The surface that this binder covered, on a DUF4174 domain-containing protein from Rhodohalobacter, was made mostly of helices and loops. It offered a tryptophan and a methionine as nonpolar footholds among charged and polar side chains. The binder was a 63-residue minibinder with two helices joined by a loop. All structures and outcomes described here were computed, and none was measured in an experiment.

Target sequence: MKLLLIFTFLPFFAMTQISSTDFRQDQPCTGKEISLESFQWENRILVISASHSDDETYQTQMDRFSSLEDEFLDRDLILISIFNEECSTLNGEAISDSSSQNIRERLSPKENGYSIFLIGKDSSVKLNQDELLEPDELFRVIDRMPMRQREMREGG

Starting binder sequence: NPLENLSIEELEEMLKEIRKKLSEEFYGKDGGEEFSDREWDRYMKLMKEISRILRVLREREAR

Folding the sequences together gives this model.
Amino acid sequence: MKLLLIFTFLPFFAMTQISSTDFRQDQPCTGKEISLESFQWENRILVISASHSDDETYQTQMDRFSSLEDEFLDRDLILISIFNEECSTLNGEAISDSSSQNIRERLSPKENGYSIFLIGKDSSVKLNQDELLEPDELFRVIDRMPMRQREMREGG
Amino acid sequence: NPLENLSIEELEEMLKEIRKKLSEEFYGKDGGEEFSDREWDRYMKLMKEISRILRVLREREAR
């Protein structure tokens, strides 16, 4: 039956959907859509750029920040990690590829290397370096800001 | 709360307007200029308004 063979090739049309499953291993990051602008006047932003989360400097930096969640919260400080080889994150939650690309275009971090940026509540870059940032230095930079000093006095 | 009567689009436009005011009035202050008491009171009023709008938007997201 020649017509039946043609219709069995239409189920092979559904087998082409099986071929499309091979692309899923290279899917883009589908995390949250964010922009640096959406945090203006609400948060200070620490942006760390590295190739991958396994980067030695990145791992050392994150270890230095371990157990400092309350100090970050007290300063309205959020953490964005921008990676070239894996999904970028906001406070450990994945963000979209378009979000991470927008941040890279804004900050122009060191290509294939470690970079760290501190962005004030006014969206200006307060600190930019290619080496590890000690928590005490980070907090001193923030705590010297007139806006931060006023926040500490007013409880706000 | 009168904000609950506004659409999401209206609330987002209000946020944009308030952030514009903050940028016009306070850009550069975080760099080294101190706030006067009047400037701080103005800043805090704008920040309270943002906080109210964001609370309403978050409540709508949770529905």
């Amino acid at each position: 039956m020649k017509l039946l063979l043609i219709f069995t090739f239409l189920p092979f049309f559904a087998m082409t959907q099986i071929s499309s499953t091979d692309f899923r291993q290279d899917q883009p990051c589908t995390g949250k859509e964010i922009s640096l602008e959406s945090f203006q006047w609400e948060n200070r932003i620490l942006v760390i750029s590295a190739s991958h989360s396994d980067d030695e400097t990145y791992q050392t930096q994150m270890d230095r920040f371990s157990s400092l969640e309350d100090e970050f919260l007290d300063r309205d400080l959020i953490l964005i990690s921008i990676f070239n080889e894996e999904c970028s994150t906001l406070n450990g939650e994945a963000i979209s590829d378009s979000s991470s690309q927008n941040i890279r275009e804004r900050l122009s971090p060191k290509e294939n290397g470690y970079s760290i940026f501190l962005i004030g509540k006014d969206s200006s870059v307060k600190l930019n370096q290619d080496e590890l940032l000690e928590p005490d230095e980070l907090f001193r930079v923030i705590d010297r800001m007139p806006m931060r000093q006023r926040e500490m006095r007013e409880g706000g | 709360n009168p904000l609950e009567n506004l659409s999401i689009e209206e609330l987002e436009e209000m946020l944009k307007e308030i952030r514009k005011k903050l940028s016009e009035e306070f850009y550069g202050k975080d760099g080294g200029e101190e706030f006067s008491d009047r400037e701080w009171d103005r800043y805090m009023k704008l920040m309270k308004e943002i906080s109210r709008i964001l609370r309403v938007l978050r409540e709508r997201e949770a529905r």

The first candidate carried F to W at position 26 and R to K at position 58, and with these mutations predicted affinity was about preserved. In the binder's first helix, F26 rested against target W41, and the larger tryptophan also reached target M147. Position 58, in the second helix, made no lasting contact either way. Elsewhere, binder F35 gained packing while binder W40 and L54 lost some, so the changes may have cancelled. The starting design was kept.

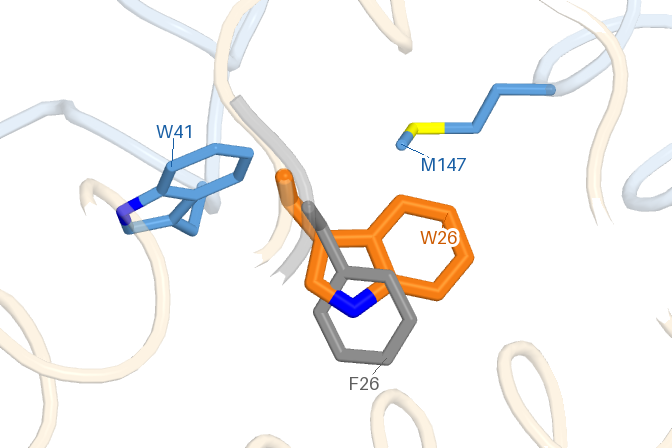
F to W at position 26 beside target W41 and M147, with the old side chain gray, the new one orange and target residues blue. In every panel, a dashed line is a polar contact in that particular model; the text counts only contacts that most of the models share.

With D to L at position 30, predicted affinity decreased. This loop aspartate touched target M147 and lay near the like-charged target D122. Removing a repulsion can look attractive, but the leucine variant could not be placed reliably on the target. The loop may have needed a polar residue here.

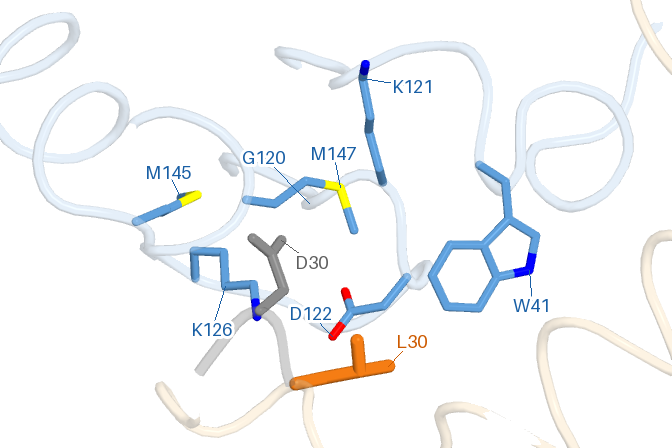
D to L at position 30, with target residues including D122, K126 and M147.

When Y to R at position 27 was combined with K to R at position 29, modelled binding stayed about level. Both loop residues had been peripheral, with Y27 grazing target W41 and D122, and K29 grazing target P146. The arginines' placement was uncertain, and neither was retained.

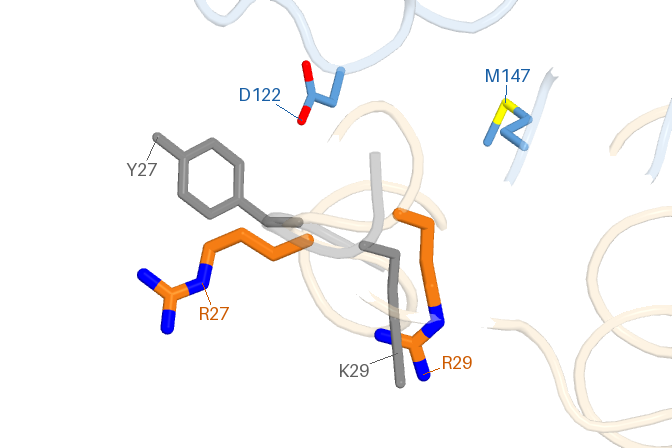
Y to R at position 27 and K to R at position 29, with target D122 and M147.

In the candidate with R to K at position 60, predicted binding was about as strong as in the best design so far. This second-helix arginine had no persistent target contact, and lysine preserved its charge, which may explain the tie. The variant's binding geometry was unresolved, and it was set aside.

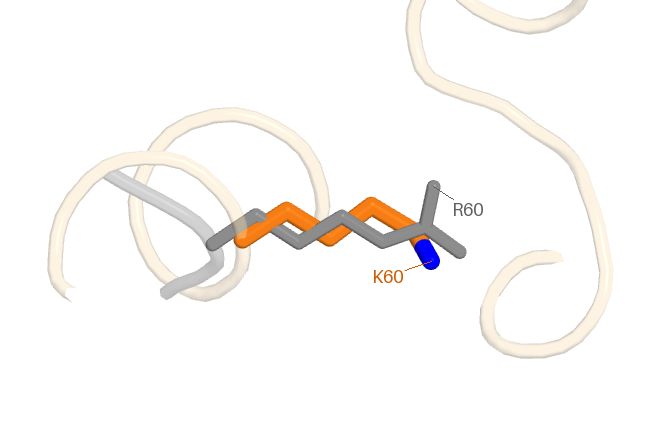
R to K at position 60, overlaid on the earlier design's pose, with no target residue close enough to draw.

L to I at position 22, together with E to K at position 33, gave a looser predicted grip. In the first helix, L22 leaned on target W41, while loop residue E33 only brushed target P146. Isoleucine branches close to the backbone and lysine reverses the charge, so either could have been responsible. No dependable structure emerged to distinguish them.

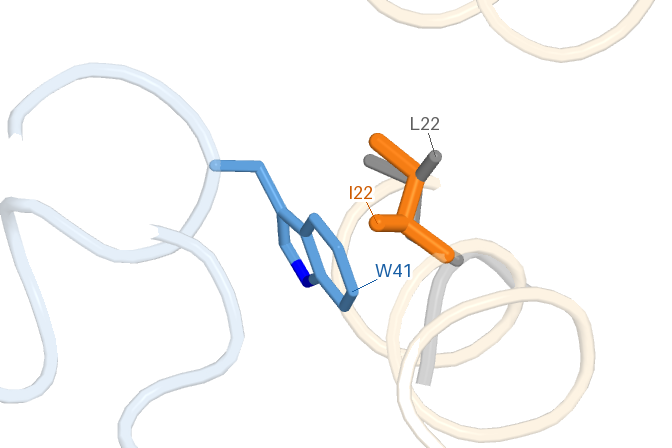
L to I at position 22, overlaid on the earlier design's pose beside target W41.

Where D to F at position 30 was made, predicted affinity slipped. The aspartate had sat by target M147 and D122, but the phenylalanine variant had no clear placement. Both leucine and phenylalanine had now done worse here, suggesting that a nearby methionine was not enough to make this a hydrophobic site.

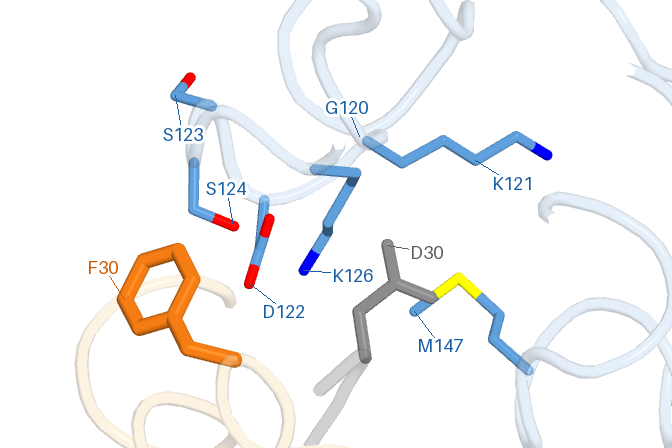
D to F at position 30, overlaid on the earlier design's pose, with target residues including D122, K126 and M147.

With F to P at position 35 and K to R at position 48, expected affinity increased. In the loop, F35 had touched target M147. Proline kept that contact, added packing against target R150 and formed a backbone hydrogen bond to it. Binder K29 also reached target M147, and binder E34 formed a salt bridge with target R153.

Proline restricts the backbone and may have settled the loop into a useful shape. Position 48, in the second helix, had no stable contact before or after, although its contribution was not isolated. Both mutations entered the best design so far.

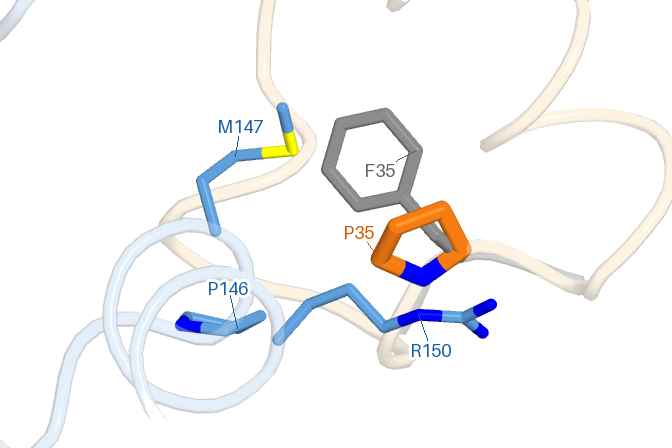
F to P at position 35, with target P146, M147 and R150.

When Y to F at position 43 was made in that design, modelled binding went down sharply. This second-helix tyrosine had rested on target M147, whereas the variant could not be positioned with confidence. Phenylalanine lacks only the hydroxyl, which pointed to a role for that small group.

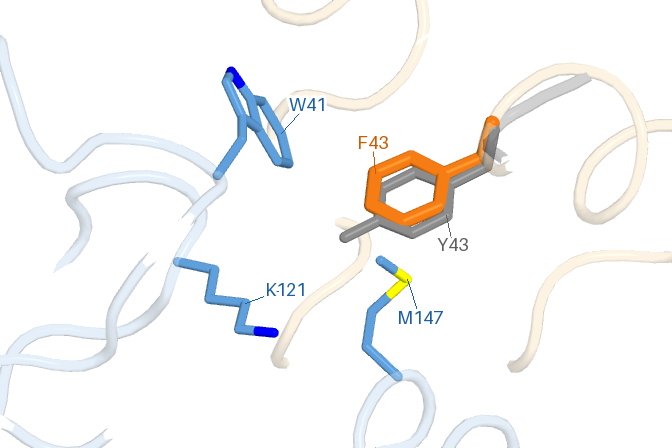
Y to F at position 43, with target W41, K121 and M147.

In the candidate with F to W at position 26 alone, predicted binding was far weaker than in the best design so far. F26 had lain against target W41, and no reliable arrangement was found for its replacement. Tryptophan had been tolerated in the starting design alongside lysine at position 58, so room for the larger ring may have depended on the rest of the binder.

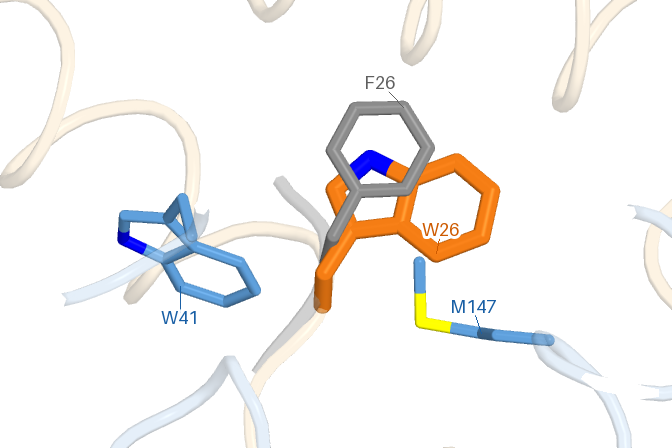
F to W at position 26, with target W41 and M147.

R to K at position 19 tightened predicted binding. In the first helix, arginine had touched target S38 and W41 and hydrogen-bonded to the S38 backbone. Lysine bonded to the backbones of both S38 and Q40, lay against W41 and E42, and formed a salt bridge with E42. Its compact charged tip apparently suited this cluster of oxygen atoms. Although binder P35 lost its packing against target R150, the mutation was carried forward.

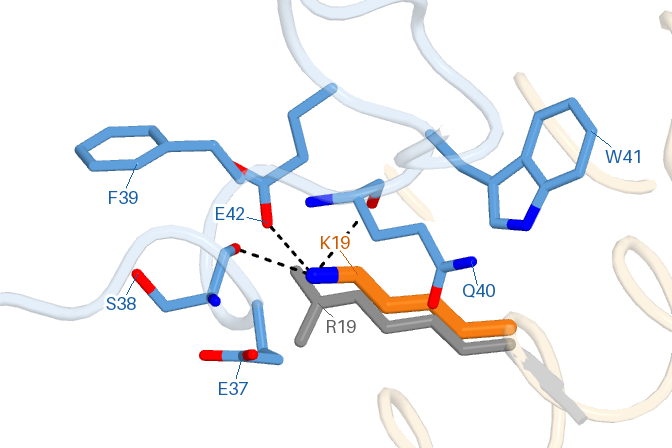
R to K at position 19, with target residues including S38, Q40, W41 and E42.

Where Y to F at position 43 was made in this updated binder, predicted affinity fell steeply. Both rings sat against target W41 and M147, so the contacts did not explain the loss. The hydroxyl may have served a polar environment or supported the binder's own fold.

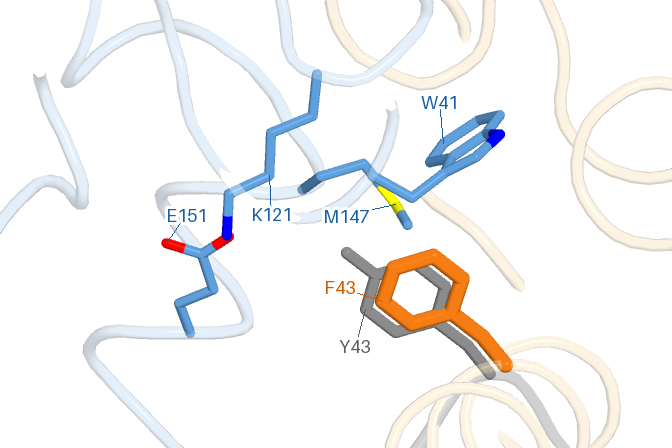
Y to F at position 43, with target W41, K121, M147 and E151.

With E to D at position 34 and R to K at position 63, expected affinity hardly moved. The shorter loop aspartate gave up the salt bridge to target R153 and touched target P146 instead, while binder P35 gained a backbone hydrogen bond to target R150. This looked like an even trade. Terminal position 63 remained without a steady partner, and neither mutation was kept.

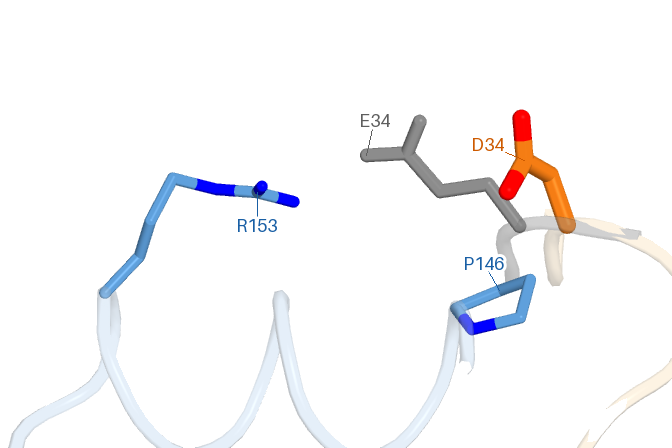
E to D at position 34, with target P146 and R153.

When L to Y at position 22 was paired with R to E at position 63, modelled binding dropped a long way. L22 had contacted target W41, R63 had no regular partner, and the variant's placement was uncertain. Crowding by tyrosine was a plausible cause, but the charge reversal could not be excluded.

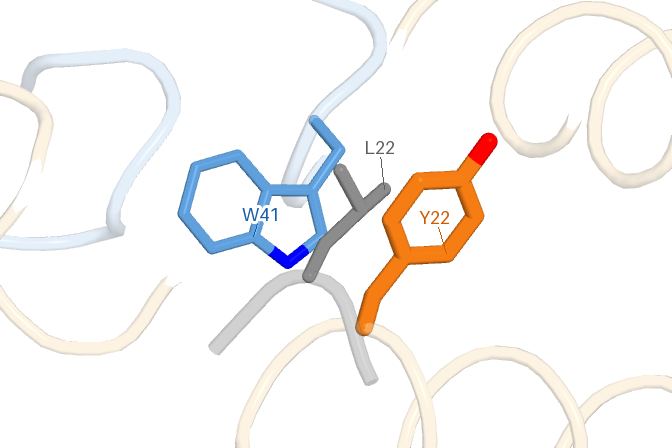
L to Y at position 22, with target W41.

In the candidate with L to I at position 15 and Y to E at position 43, predicted binding was much weaker than in the best design so far. Position 15, in the first helix, only skimmed target E42 with either side chain. Glutamate at position 43 lost the tyrosine's contacts with target W41 and M147, as might be expected of a charge facing nonpolar groups. Binder E34, P35 and W40 also lost contacts, while binder D41 paired with target R150 but approached the like-charged target E154. Losing the tyrosine seemed the likelier cause.

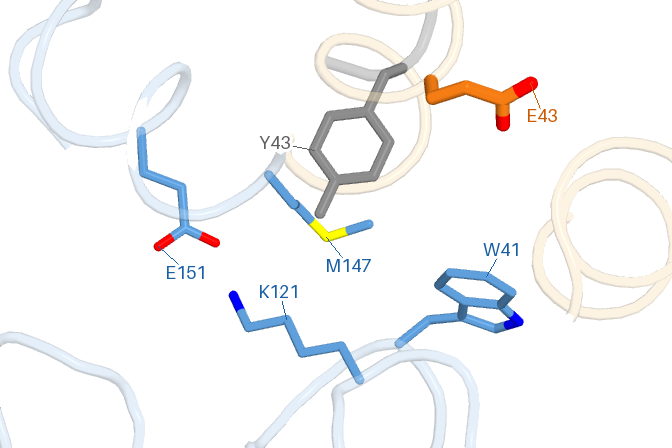
Y to E at position 43, with target W41, K121, M147 and E151.

L to V at position 54 gave a tighter predicted hold and was retained. Both side chains met target E42 from the second helix, so the local contacts offered little explanation. Farther away, binder P35 gained a backbone hydrogen bond to target R150, suggesting that the smaller residue let the binder seat itself differently.

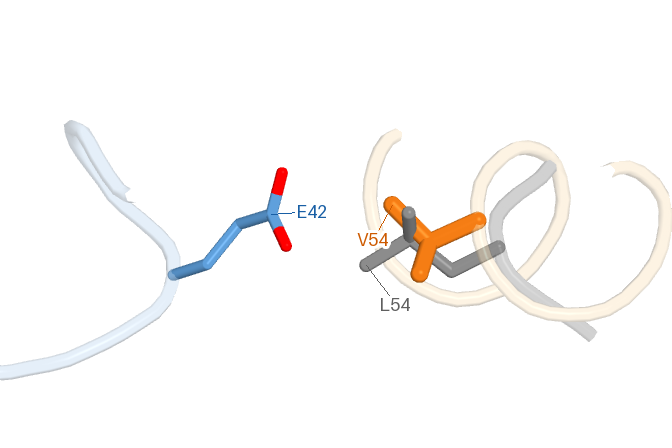
L to V at position 54, with target E42.

Where Y to F at position 43 was made with that valine in place, computed affinity dropped heavily. The ring still met target W41 and M147. The same large penalty in three backgrounds strengthened the case for the hydroxyl, although its role remained unexplained.

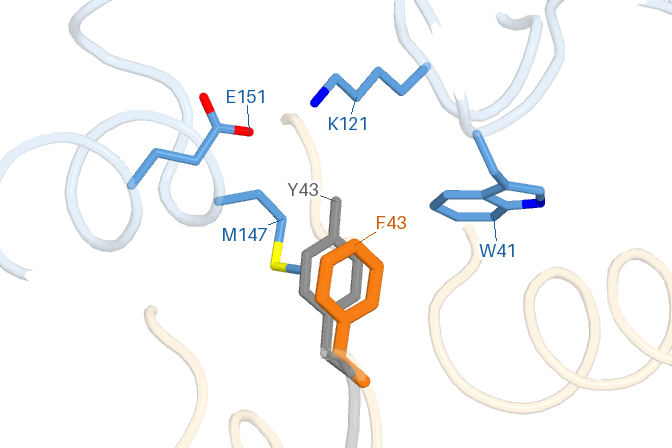
Y to F at position 43, shown with target W41, K121, M147 and E151.

With S to T at position 23 and I to L at position 50, predicted affinity rose. In the first helix, threonine preserved serine's hydrogen bonds to target Q40 and W41. In the second, the change to leucine moved position 50's packing from target E42 to W41, a more natural partner for a hydrocarbon side chain. Binder M47 lost its contact with target W41, and binder P35 reached target P146. Neither mutation was tested alone, and both were carried forward.

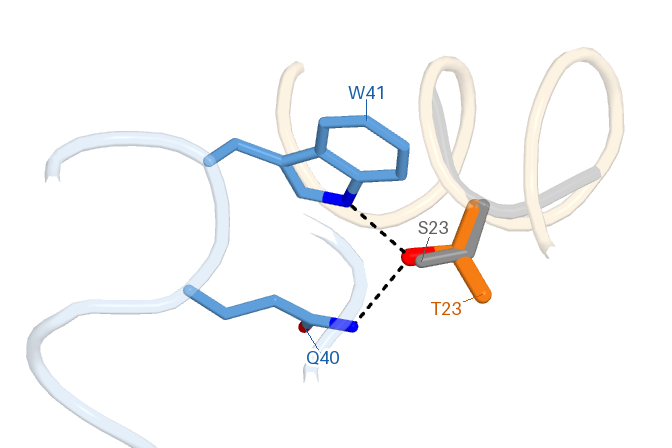
S to T at position 23, with target Q40 and W41.

When L to M at position 22 was combined with D to E at position 37, modelled binding went down greatly. Methionine still touched target W41, and the second-helix glutamate kept the salt bridge to target R150. However, binder P35 lost contact with target P146, and binder W40 with target E151. The longer, more flexible side chains may have disturbed the fit, though their separate effects were unknown.

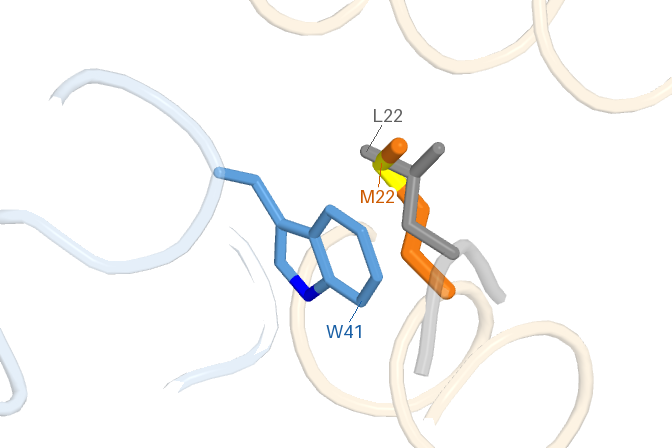
L to M at position 22, with target W41.

The best design overall carried K19, T23, P35, R48, L50 and V54 as its changes from the start. It was predicted to bind far better than the starting design, and its interface was modelled with confidence.

Final binder sequence: NPLENLSIEELEEMLKEIKKKLTEEFYGKDGGEEPSDREWDRYMKLMRELSRIVRVLREREAR

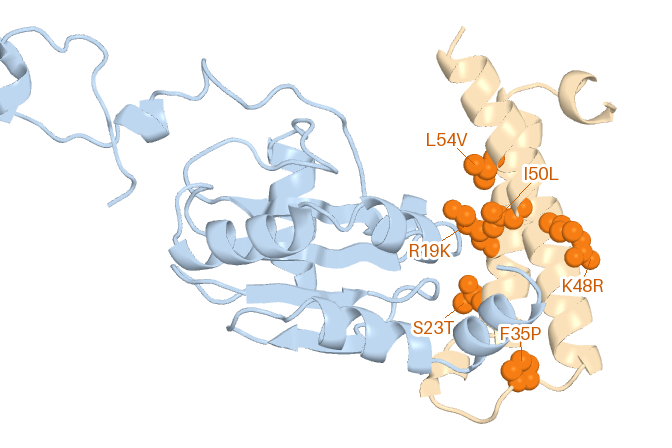
The whole final complex, with the target pale blue, the binder pale orange and side chains that differ from the start as orange spheres.

Taken together, the predictions favored a binder that fitted closely around target W41 and M147. Leucines at binder positions 22 and 50 lay against W41, while the aromatic binder residues F26 and Y43 spanned both footholds. In the loop, they favored the design with proline at position 35, against target P146 and M147. Binder W40, never varied, provided a broad ring against target M147, R150, E151 and E154.

Around this core, the favored design matched the target's polar groups. Lysine was preferred to arginine at position 19, where it met target E42 and the nearby backbone. A small hydroxyl side chain at position 23 bonded to target Q40 and W41, and valine was preferred to leucine at position 54. Acidic binder residues D30, E34 and D37 paired with target K126, R153 and R150 respectively, and binder R58 paired with target E42.

The predictions argued most consistently against replacing tyrosine at position 43, even with phenylalanine. They also disfavored hydrophobic replacements for binder D30, tryptophan at position 26 in the proline-containing design, and every candidate that replaced binder L22, although each of those carried a second mutation.